# Designing a minibinder against a bacterial DZANK-type domain

The target is a bacterial DZANK-type domain-containing protein, or possibly one domain of it. Its site is made of loops that mix aromatic, aliphatic and acidic side chains.

Target sequence: MAVCNRCGKEMSDASVTTCEGNDSVTYPDGKALPTVPYDPGRLHLPKWFRCPDCNVVPGGRHHSNCDQEYCPNCGGQLISCDCFDAV

Starting binder, 91 residues: GSDEEIERFIIRLVEIIVENIVEPTVELLKKNGASKKVIKSVRLFIKSIVYGIFAIILFELRKQGKEELAEKVQKIMVELTNYIKDKFDNN

In silico complex, binder last:
Amino acid sequence: MAVCNRCGKEMSDASVTTCEGNDSVTYPDGKALPTVPYDPGRLHLPKWFRCPDCNVVPGGRHHSNCDQEYCPNCGGQLISCDCFDAV
Amino acid sequence: GSDEEIERFIIRLVEIIVENIVEPTVELLKKNGASKKVIKSVRLFIKSIVYGIFAIILFELRKQGKEELAEKVQKIMVELTNYIKDKFDNN
Repeated sequence: MAVCNRCGKEMSDASVTTCEGNDSVTYPDGKALPTVPYDPGRLHLPKWFRCPDCNVVPGGRHHSNCDQEYCPNCGGQLISCDCFDAV
Repeated sequence: GSDEEIERFIIRLVEIIVENIVEPTVELLKKNGASKKVIKSVRLFIKSIVYGIFAIILFELRKQGKEELAEKVQKIMVELTNYIKDKFDNN
């Protein structure tokens, strides 16, 4: 069982194609940028391949805490990049 | 092989990954007091290996027209990757 903390959906449910509400990333300074949609081409995967971490379809918005979501500000991994360092 | 045989192989593969890679790595990082950044980098590396293995399996299953089995295997991959994430985060 893998429930997204943002939209509340079961990520392994094939009918769930995107994370509703993941339209923008807001940074500590208040800047908001559009989220980067899932692109299997960045992983060299076939065009039909759902995100291997959060299961969204190509072009869908990643579920919360997905390791494959990129930061629209720096291009690195969203969940670990320096753009959110509080201290 | 049959769909049942393929499912048993996938389950065994998951067990091997968890027991021989995930669990020992989590324990090692915990014992060494690894930083949050190191933990996230190591789990992404492990997950990248998992993605590659499952991508090959899923590609072959879909090529053979085994769409229902491919959906089951995709669900297993998603559950495994989230299990890995939870294990590393709760370290």

The binder's second helix lies along the target's Pro46, Trp48, Phe49, Pro52, Asp53 and Asp67, while its third reaches the target's Ala2, Ser12 and Asn55. All structures and binding outcomes here come from computer prediction, with nothing measured in the lab. Each step changes one binder residue and is compared with the parent sequence, meaning the best design so far.

## The edges of the site

Step 1 is Asn82 to Gln, in helix 3, and in a word the prediction is neutral. Both amides touch the target's Ala2 and hydrogen bond to its Asp53 backbone. The longer Gln adds a bond to the Asp53 side chain without evident benefit, so Asn stays.

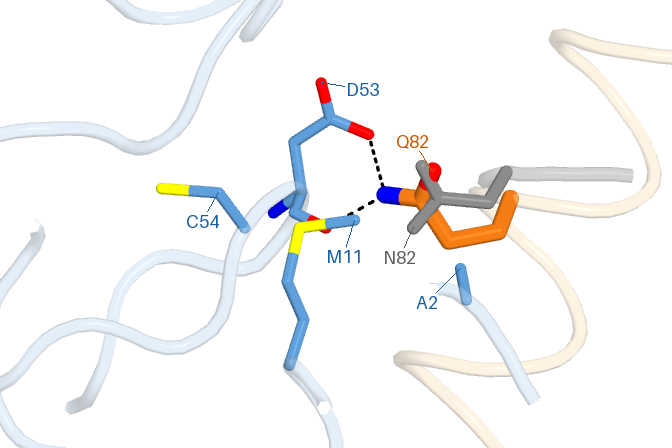
Binder Asn82 to Gln near target Ala2 and Asp53, with the old side chain gray, the new one orange and target residues blue. Throughout, dashed lines are the polar contacts of just the one model drawn; only those that persist from model to model count as bonds in the text.

Step 2, Leu44 to Val in helix 2, leaves predicted affinity about as is. Leu only grazes the target's Asp67, Gln68 and Gln77, whereas the shorter Val rests against Asp67. A carboxylate offers little hydrophobic surface, which may be why this earns nothing.

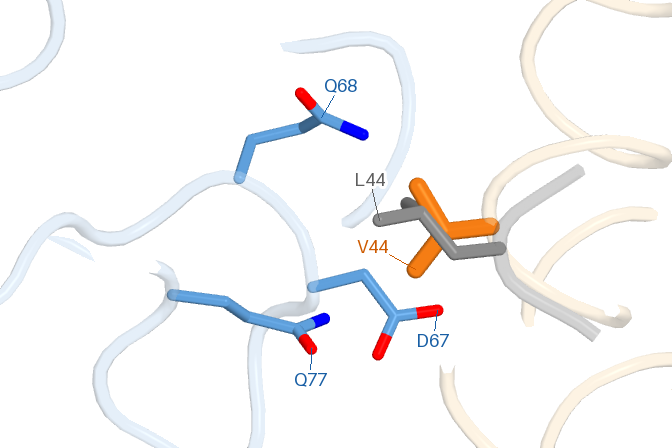
Binder Leu44 to Val near target Asp67, Gln68 and Gln77.

In step 3, modelled affinity following Glu79 to Phe turns out much the same. This helix 3 Glu skims the target's Met1 and Ser12, and Phe skims only Met1, apparently finding nowhere to bury its ring. Binder Leu44 settles against target Asp67, but the parent sequence stands.

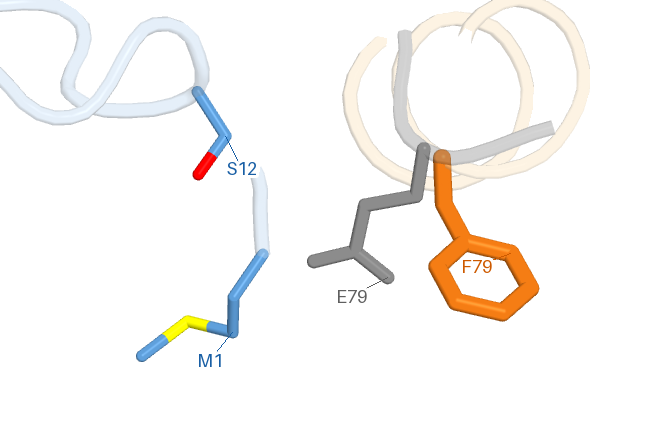
Binder Glu79 to Phe near target Met1 and Ser12.

## Helix 2 at the aspartates

Step 4, Lys47 to Pro, severely compromises predicted affinity and is discarded. Lys forms salt bridges with the target's Asp53 and Asp67, while the Pro variant cannot be placed reliably on the target. Proline lacks the backbone NH a helix needs, so it probably distorts this binding helix.

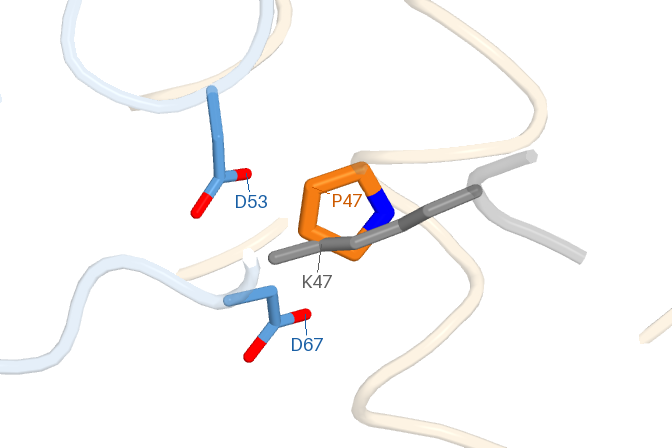
Binder Lys47 to Pro, laid onto the earlier design's pose, near target Asp53 and Asp67.

Step 5 is Lys47 to Ser, and the one-word forecast is better, so it enters the parent sequence. Ser gives up both salt bridges and only brushes target Asp67, which suggests that the trouble with Pro lies in the backbone rather than the lost charge.

The neighbors also rearrange. Binder Leu44 now leans on target Asp67 and Gln77, and binder Tyr51 moves its hydrogen bond from target Gln68 to Asp67. Binder Lys37 loses its salt bridge to target Asp82, and binder Met77 leaves target Phe49. A smaller side chain plausibly lets the helix seat differently.

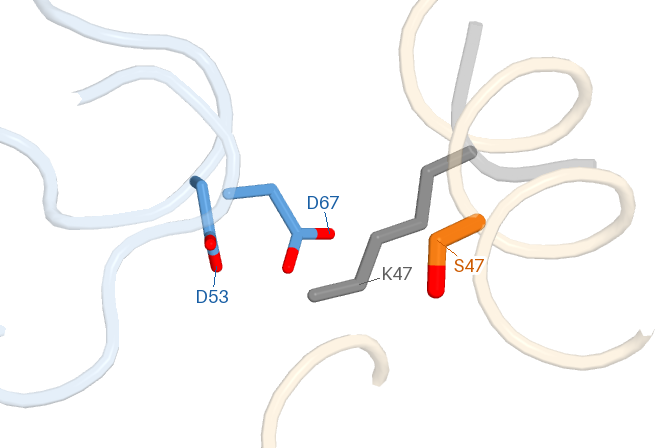
Binder Lys47 to Ser near target Asp53 and Asp67.

## The aromatic loop

Step 6, Arg62 to His in helix 2, improves predicted affinity and is carried forward. Both residues lie against the target's Trp48. A compact ring may suit the indole better than a long, flexible cation, but the contacts don't explain the gain. Binder Glu79 even moves near the like-charged target Glu10.

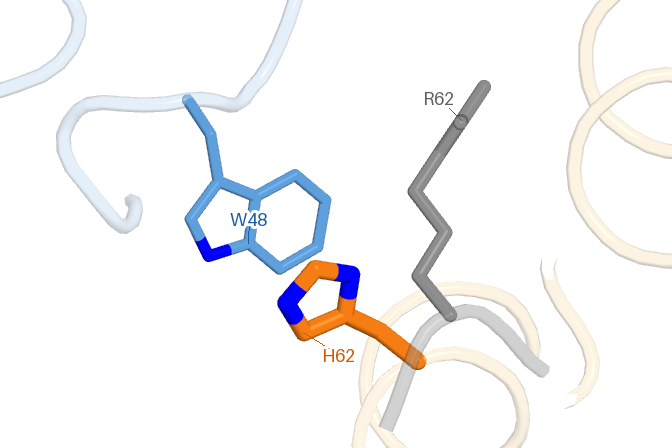
Binder Arg62 to His beside target Trp48.

In step 7, computed affinity following Phe59 to Ile comes out higher, and Ile is kept. Phe, in helix 2, meets only the target's Pro46, while Ile also reaches Trp48 and Phe49. The smaller, branched side chain seems to nestle among these rings better than another flat ring does.

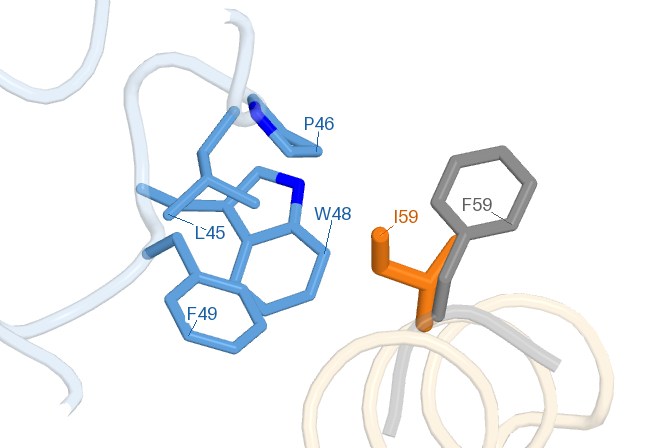
Binder Phe59 to Ile near target Pro46, Trp48 and Phe49.

## Along helix 3

Step 8 repeats Asn82 to Gln on the current parent sequence, and the change spares predicted affinity. Asn now touches just the target's Ala2. Gln adds contact with target Met11 and hydrogen bonds to the backbone and side chain of Asp53, whose backbone binder Thr81 also engages. The extra bonds may only replace bonds to water, and Asn remains.

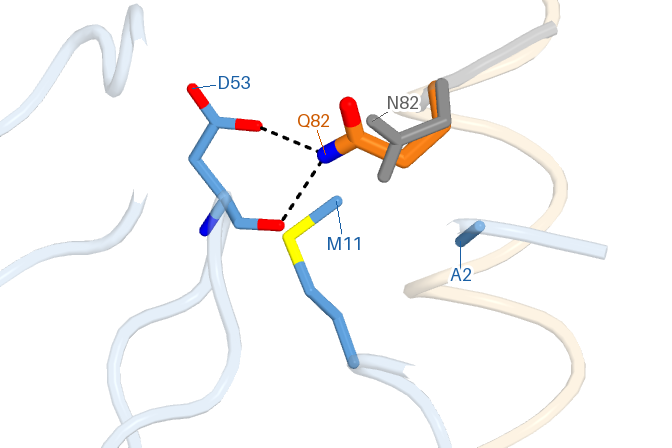
Binder Asn82 to Gln near target Ala2, Met11 and Asp53.

Step 9 is Gln74 to Asn, for which the computed verdict is neutral. The shorter amide keeps the hydrogen bond to target Asn55 but loses touch with Arg50, so that contact seems dispensable. Gln stays.

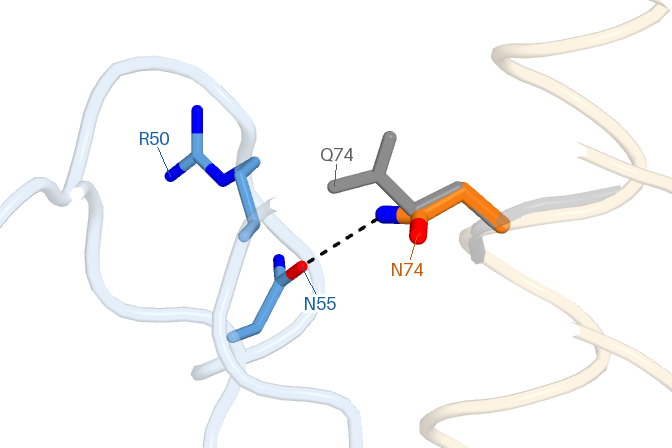
Binder Gln74 to Asn near target Arg50 and Asn55.

Step 10, Glu71 to His, leaves expected affinity about where it is and isn't adopted. Glu only grazes the target's Ala14 and His makes no lasting contact, so the charge here probably matters little.

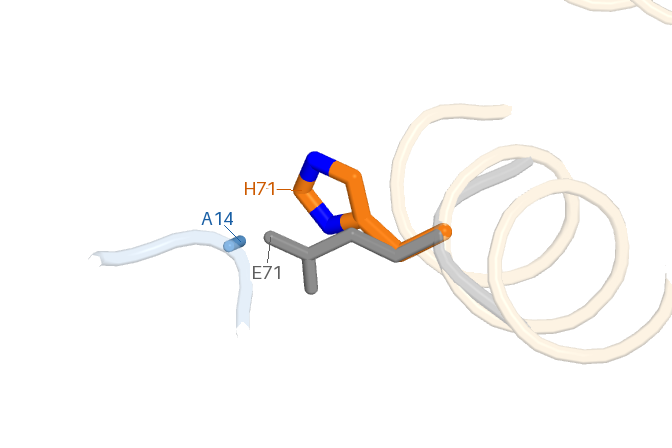
Binder Glu71 to His near target Ala14.

## The length of helix 2

In step 11, predicted affinity following Ala55 to Arg is essentially unchanged. Ala sits against the target's Phe49, and Arg keeps that contact while reaching Leu45. Its aliphatic stem can cover hydrophobic surface, but its charge finds no partner, so the effects may cancel. Ala stays.

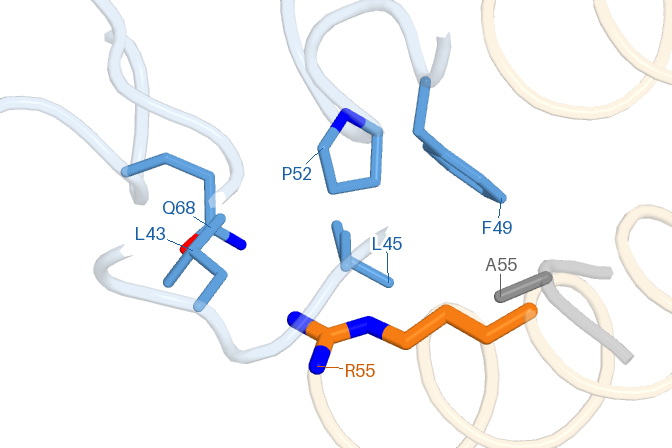
Binder Ala55 to Arg near target Leu45 and Phe49.

Step 12, Leu44 to Ile, neither helps nor harms modelled affinity. The isomer trades the target's Asp67 and Gln77 for its Ile79, a more hydrophobic partner, yet that isn't enough to displace Leu.

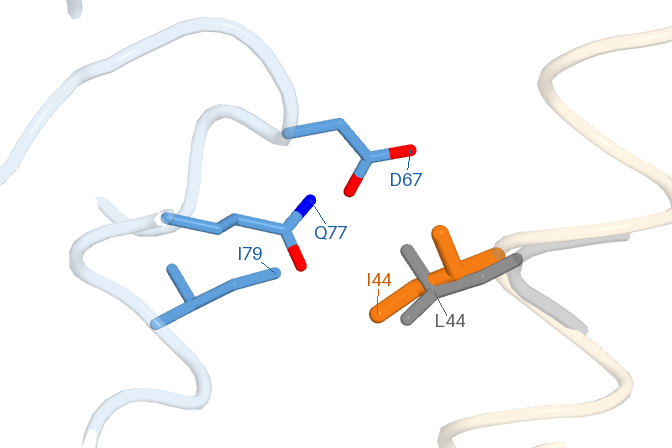
Binder Leu44 to Ile near target Asp67, Gln77 and Ile79.

Step 13, Ser41 to Ala, is best summed up as neutral in the prediction. Neither residue holds a contact with the target, and Ala's greater helix propensity brings no visible return. Ser stays.

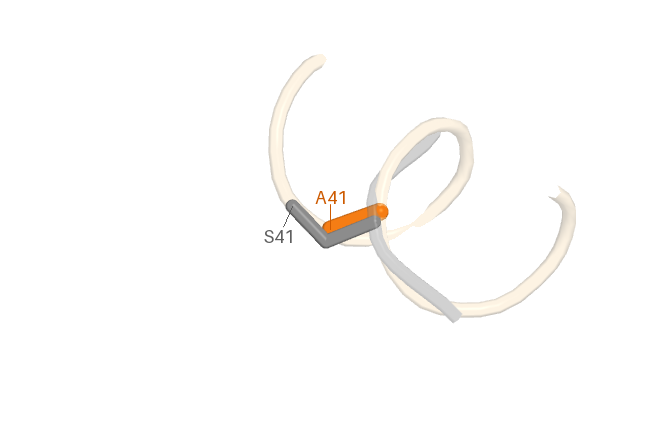
Binder Ser41 to Ala, with no target residue close enough to draw.

Step 14, Leu44 to Tyr, leaves computed affinity about level. Tyr keeps target Asp67 but drops Gln77. Binder Lys40 also lets go of target Ile79, and binder Lys85 loses its salt bridge to Asp67. With Val, Ile and Tyr each matching Leu, this position looks permissive, and Leu remains.

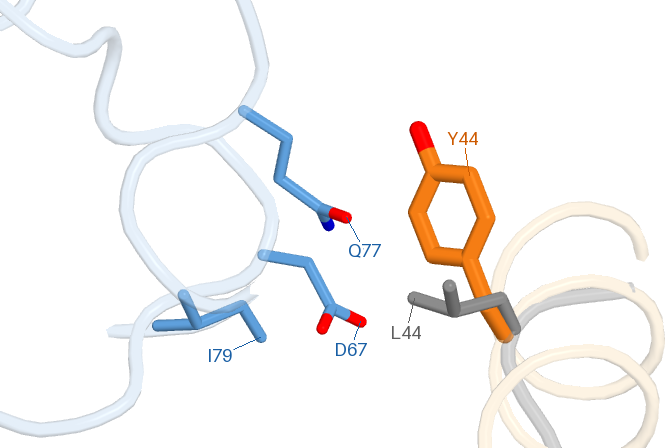
Binder Leu44 to Tyr near target Asp67, Gln77 and Ile79.

## Around the target's Pro52

In step 15, predicted affinity following Met77 to Arg turns out higher, and Arg joins the parent sequence. Met, in helix 3, simply rests on the target's Pro52. Arg preserves that contact, extends it to Asp53, and hydrogen bonds to the backbone of target Cys51, Pro52 and Asp53.

Loops often leave carbonyls exposed, and a guanidinium group can donate to several at once, which likely explains the gain. Binder Gln74 also settles against target Asn55, and binder Glu79 bonds to the backbone of target Met1.

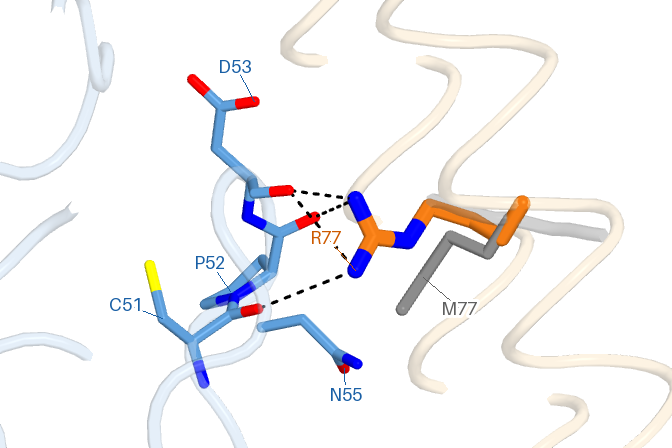
Binder Met77 to Arg near target Cys51, Pro52 and Asp53.

Step 16, Tyr51 to Phe in helix 2, preserves expected affinity. Without the hydroxyl, the hydrogen bonds to target Asp53 and Asp67 disappear. The ring stays on target Pro52 and picks up Leu43 and Leu45, apparently an even exchange of polar for hydrophobic contact. Tyr is retained.

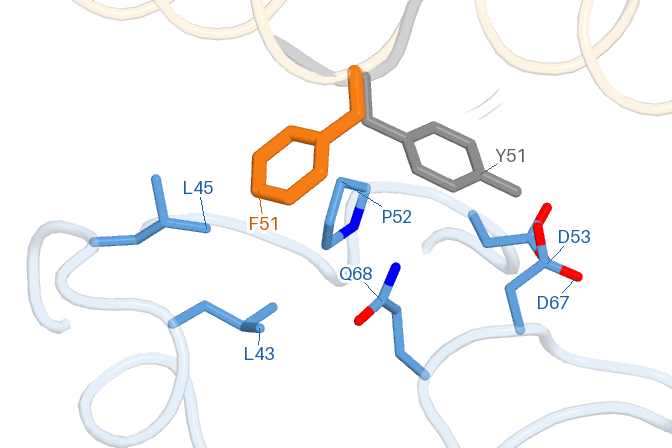
Binder Tyr51 to Phe near target Leu43, Leu45, Pro52, Asp53 and Asp67.

## The outskirts

Step 17 is Ala70 to Phe, in helix 3, and the prediction is again neutral. Ala has no regular partner, while Phe reaches the target's Trp48. Meanwhile binder Arg77 takes over target Asn55 from binder Gln74 and loses its bond to the Pro52 backbone. Gains and losses may balance, and Ala stays.

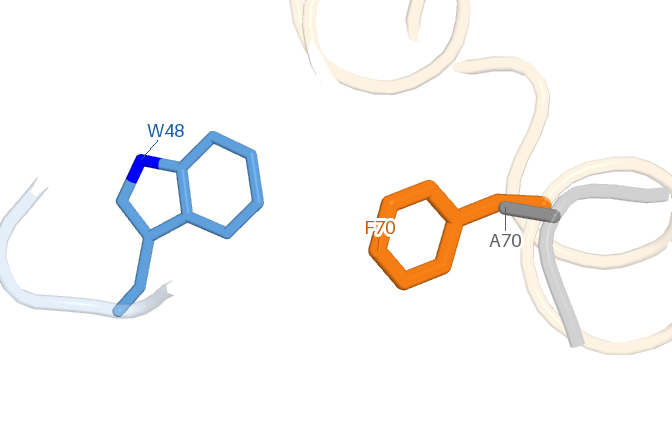
Binder Ala70 to Phe near target Trp48.

Step 18, Glu71 to Val, leaves predicted affinity as it stands and isn't kept. Like Glu, Val only brushes target Ala14. The same reshuffling of binder Gln74 and Arg77 appears, suggesting that their hydrogen bonds have comparable alternative arrangements.

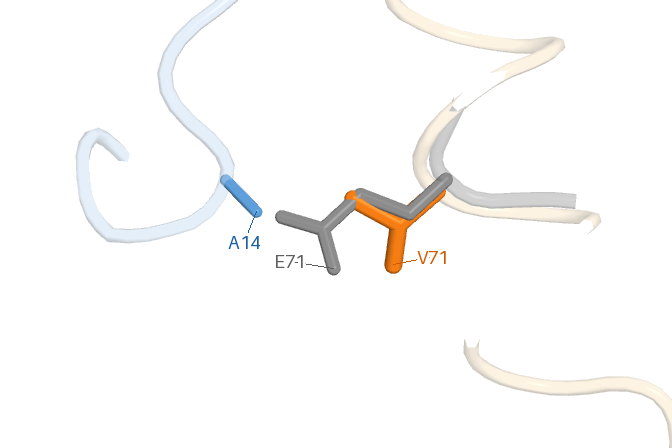
Binder Glu71 to Val near target Ala14.

In step 19, modelled affinity following Lys30 to Val is about unchanged. Neither side chain engages the target from this helix 1 position, so Lys stays.

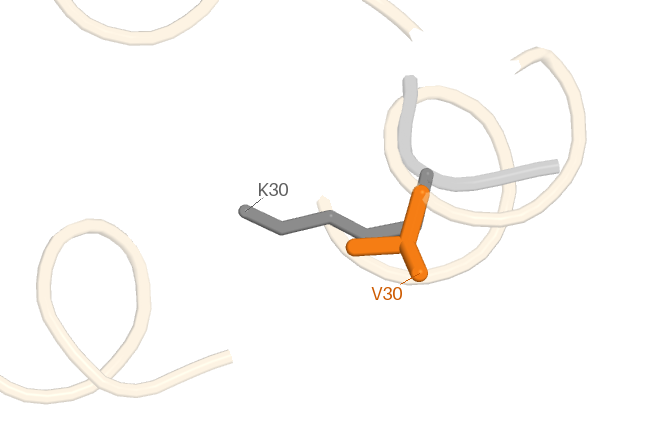
Binder Lys30 to Val, with no target residue close enough to draw.

## The whole interface

The best design carries Lys47 to Ser, Phe59 to Ile, Arg62 to His and Met77 to Arg. It is predicted to bind far better than the starting binder, with a confidently modelled interface.

Final sequence: GSDEEIERFIIRLVEIIVENIVEPTVELLKKNGASKKVIKSVRLFISSIVYGIFAIILIELHKQGKEELAEKVQKIRVELTNYIKDKFDNN

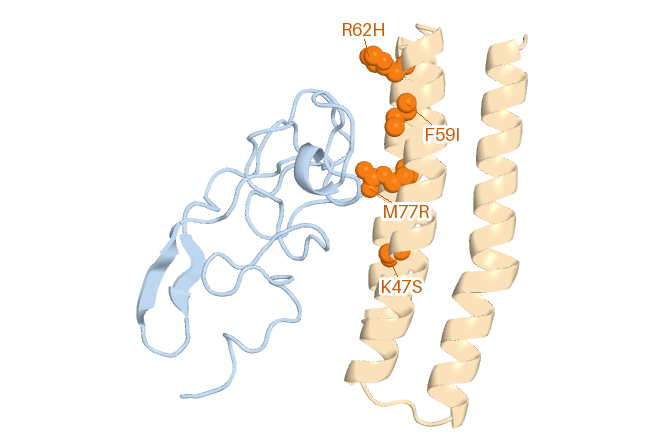
The final complex, with the target pale blue, the binder pale orange and side chains that differ from the start shown as orange spheres.

The predictions favor covering the target's Pro46, Trp48 and Phe49 with compact side chains, notably binder Ile59 and His62, supported by Ala55 and Leu58. Against the target's Pro52, they favor Arg at binder position 77 to bond with the loop backbone, and accept either Tyr or Phe at 51. Binder Arg43 and Lys85 supply salt bridges to the target's aspartates and Lys40 holds its Ile79, though none of them is varied here.

At binder position 47, the predictions prefer a small Ser to the salt-bridging Lys, and proline is the thing to avoid. They give no reward for the changes tried at binder positions 30, 41, 44, 55, 70, 71, 74, 79 and 82, even where contacts are added.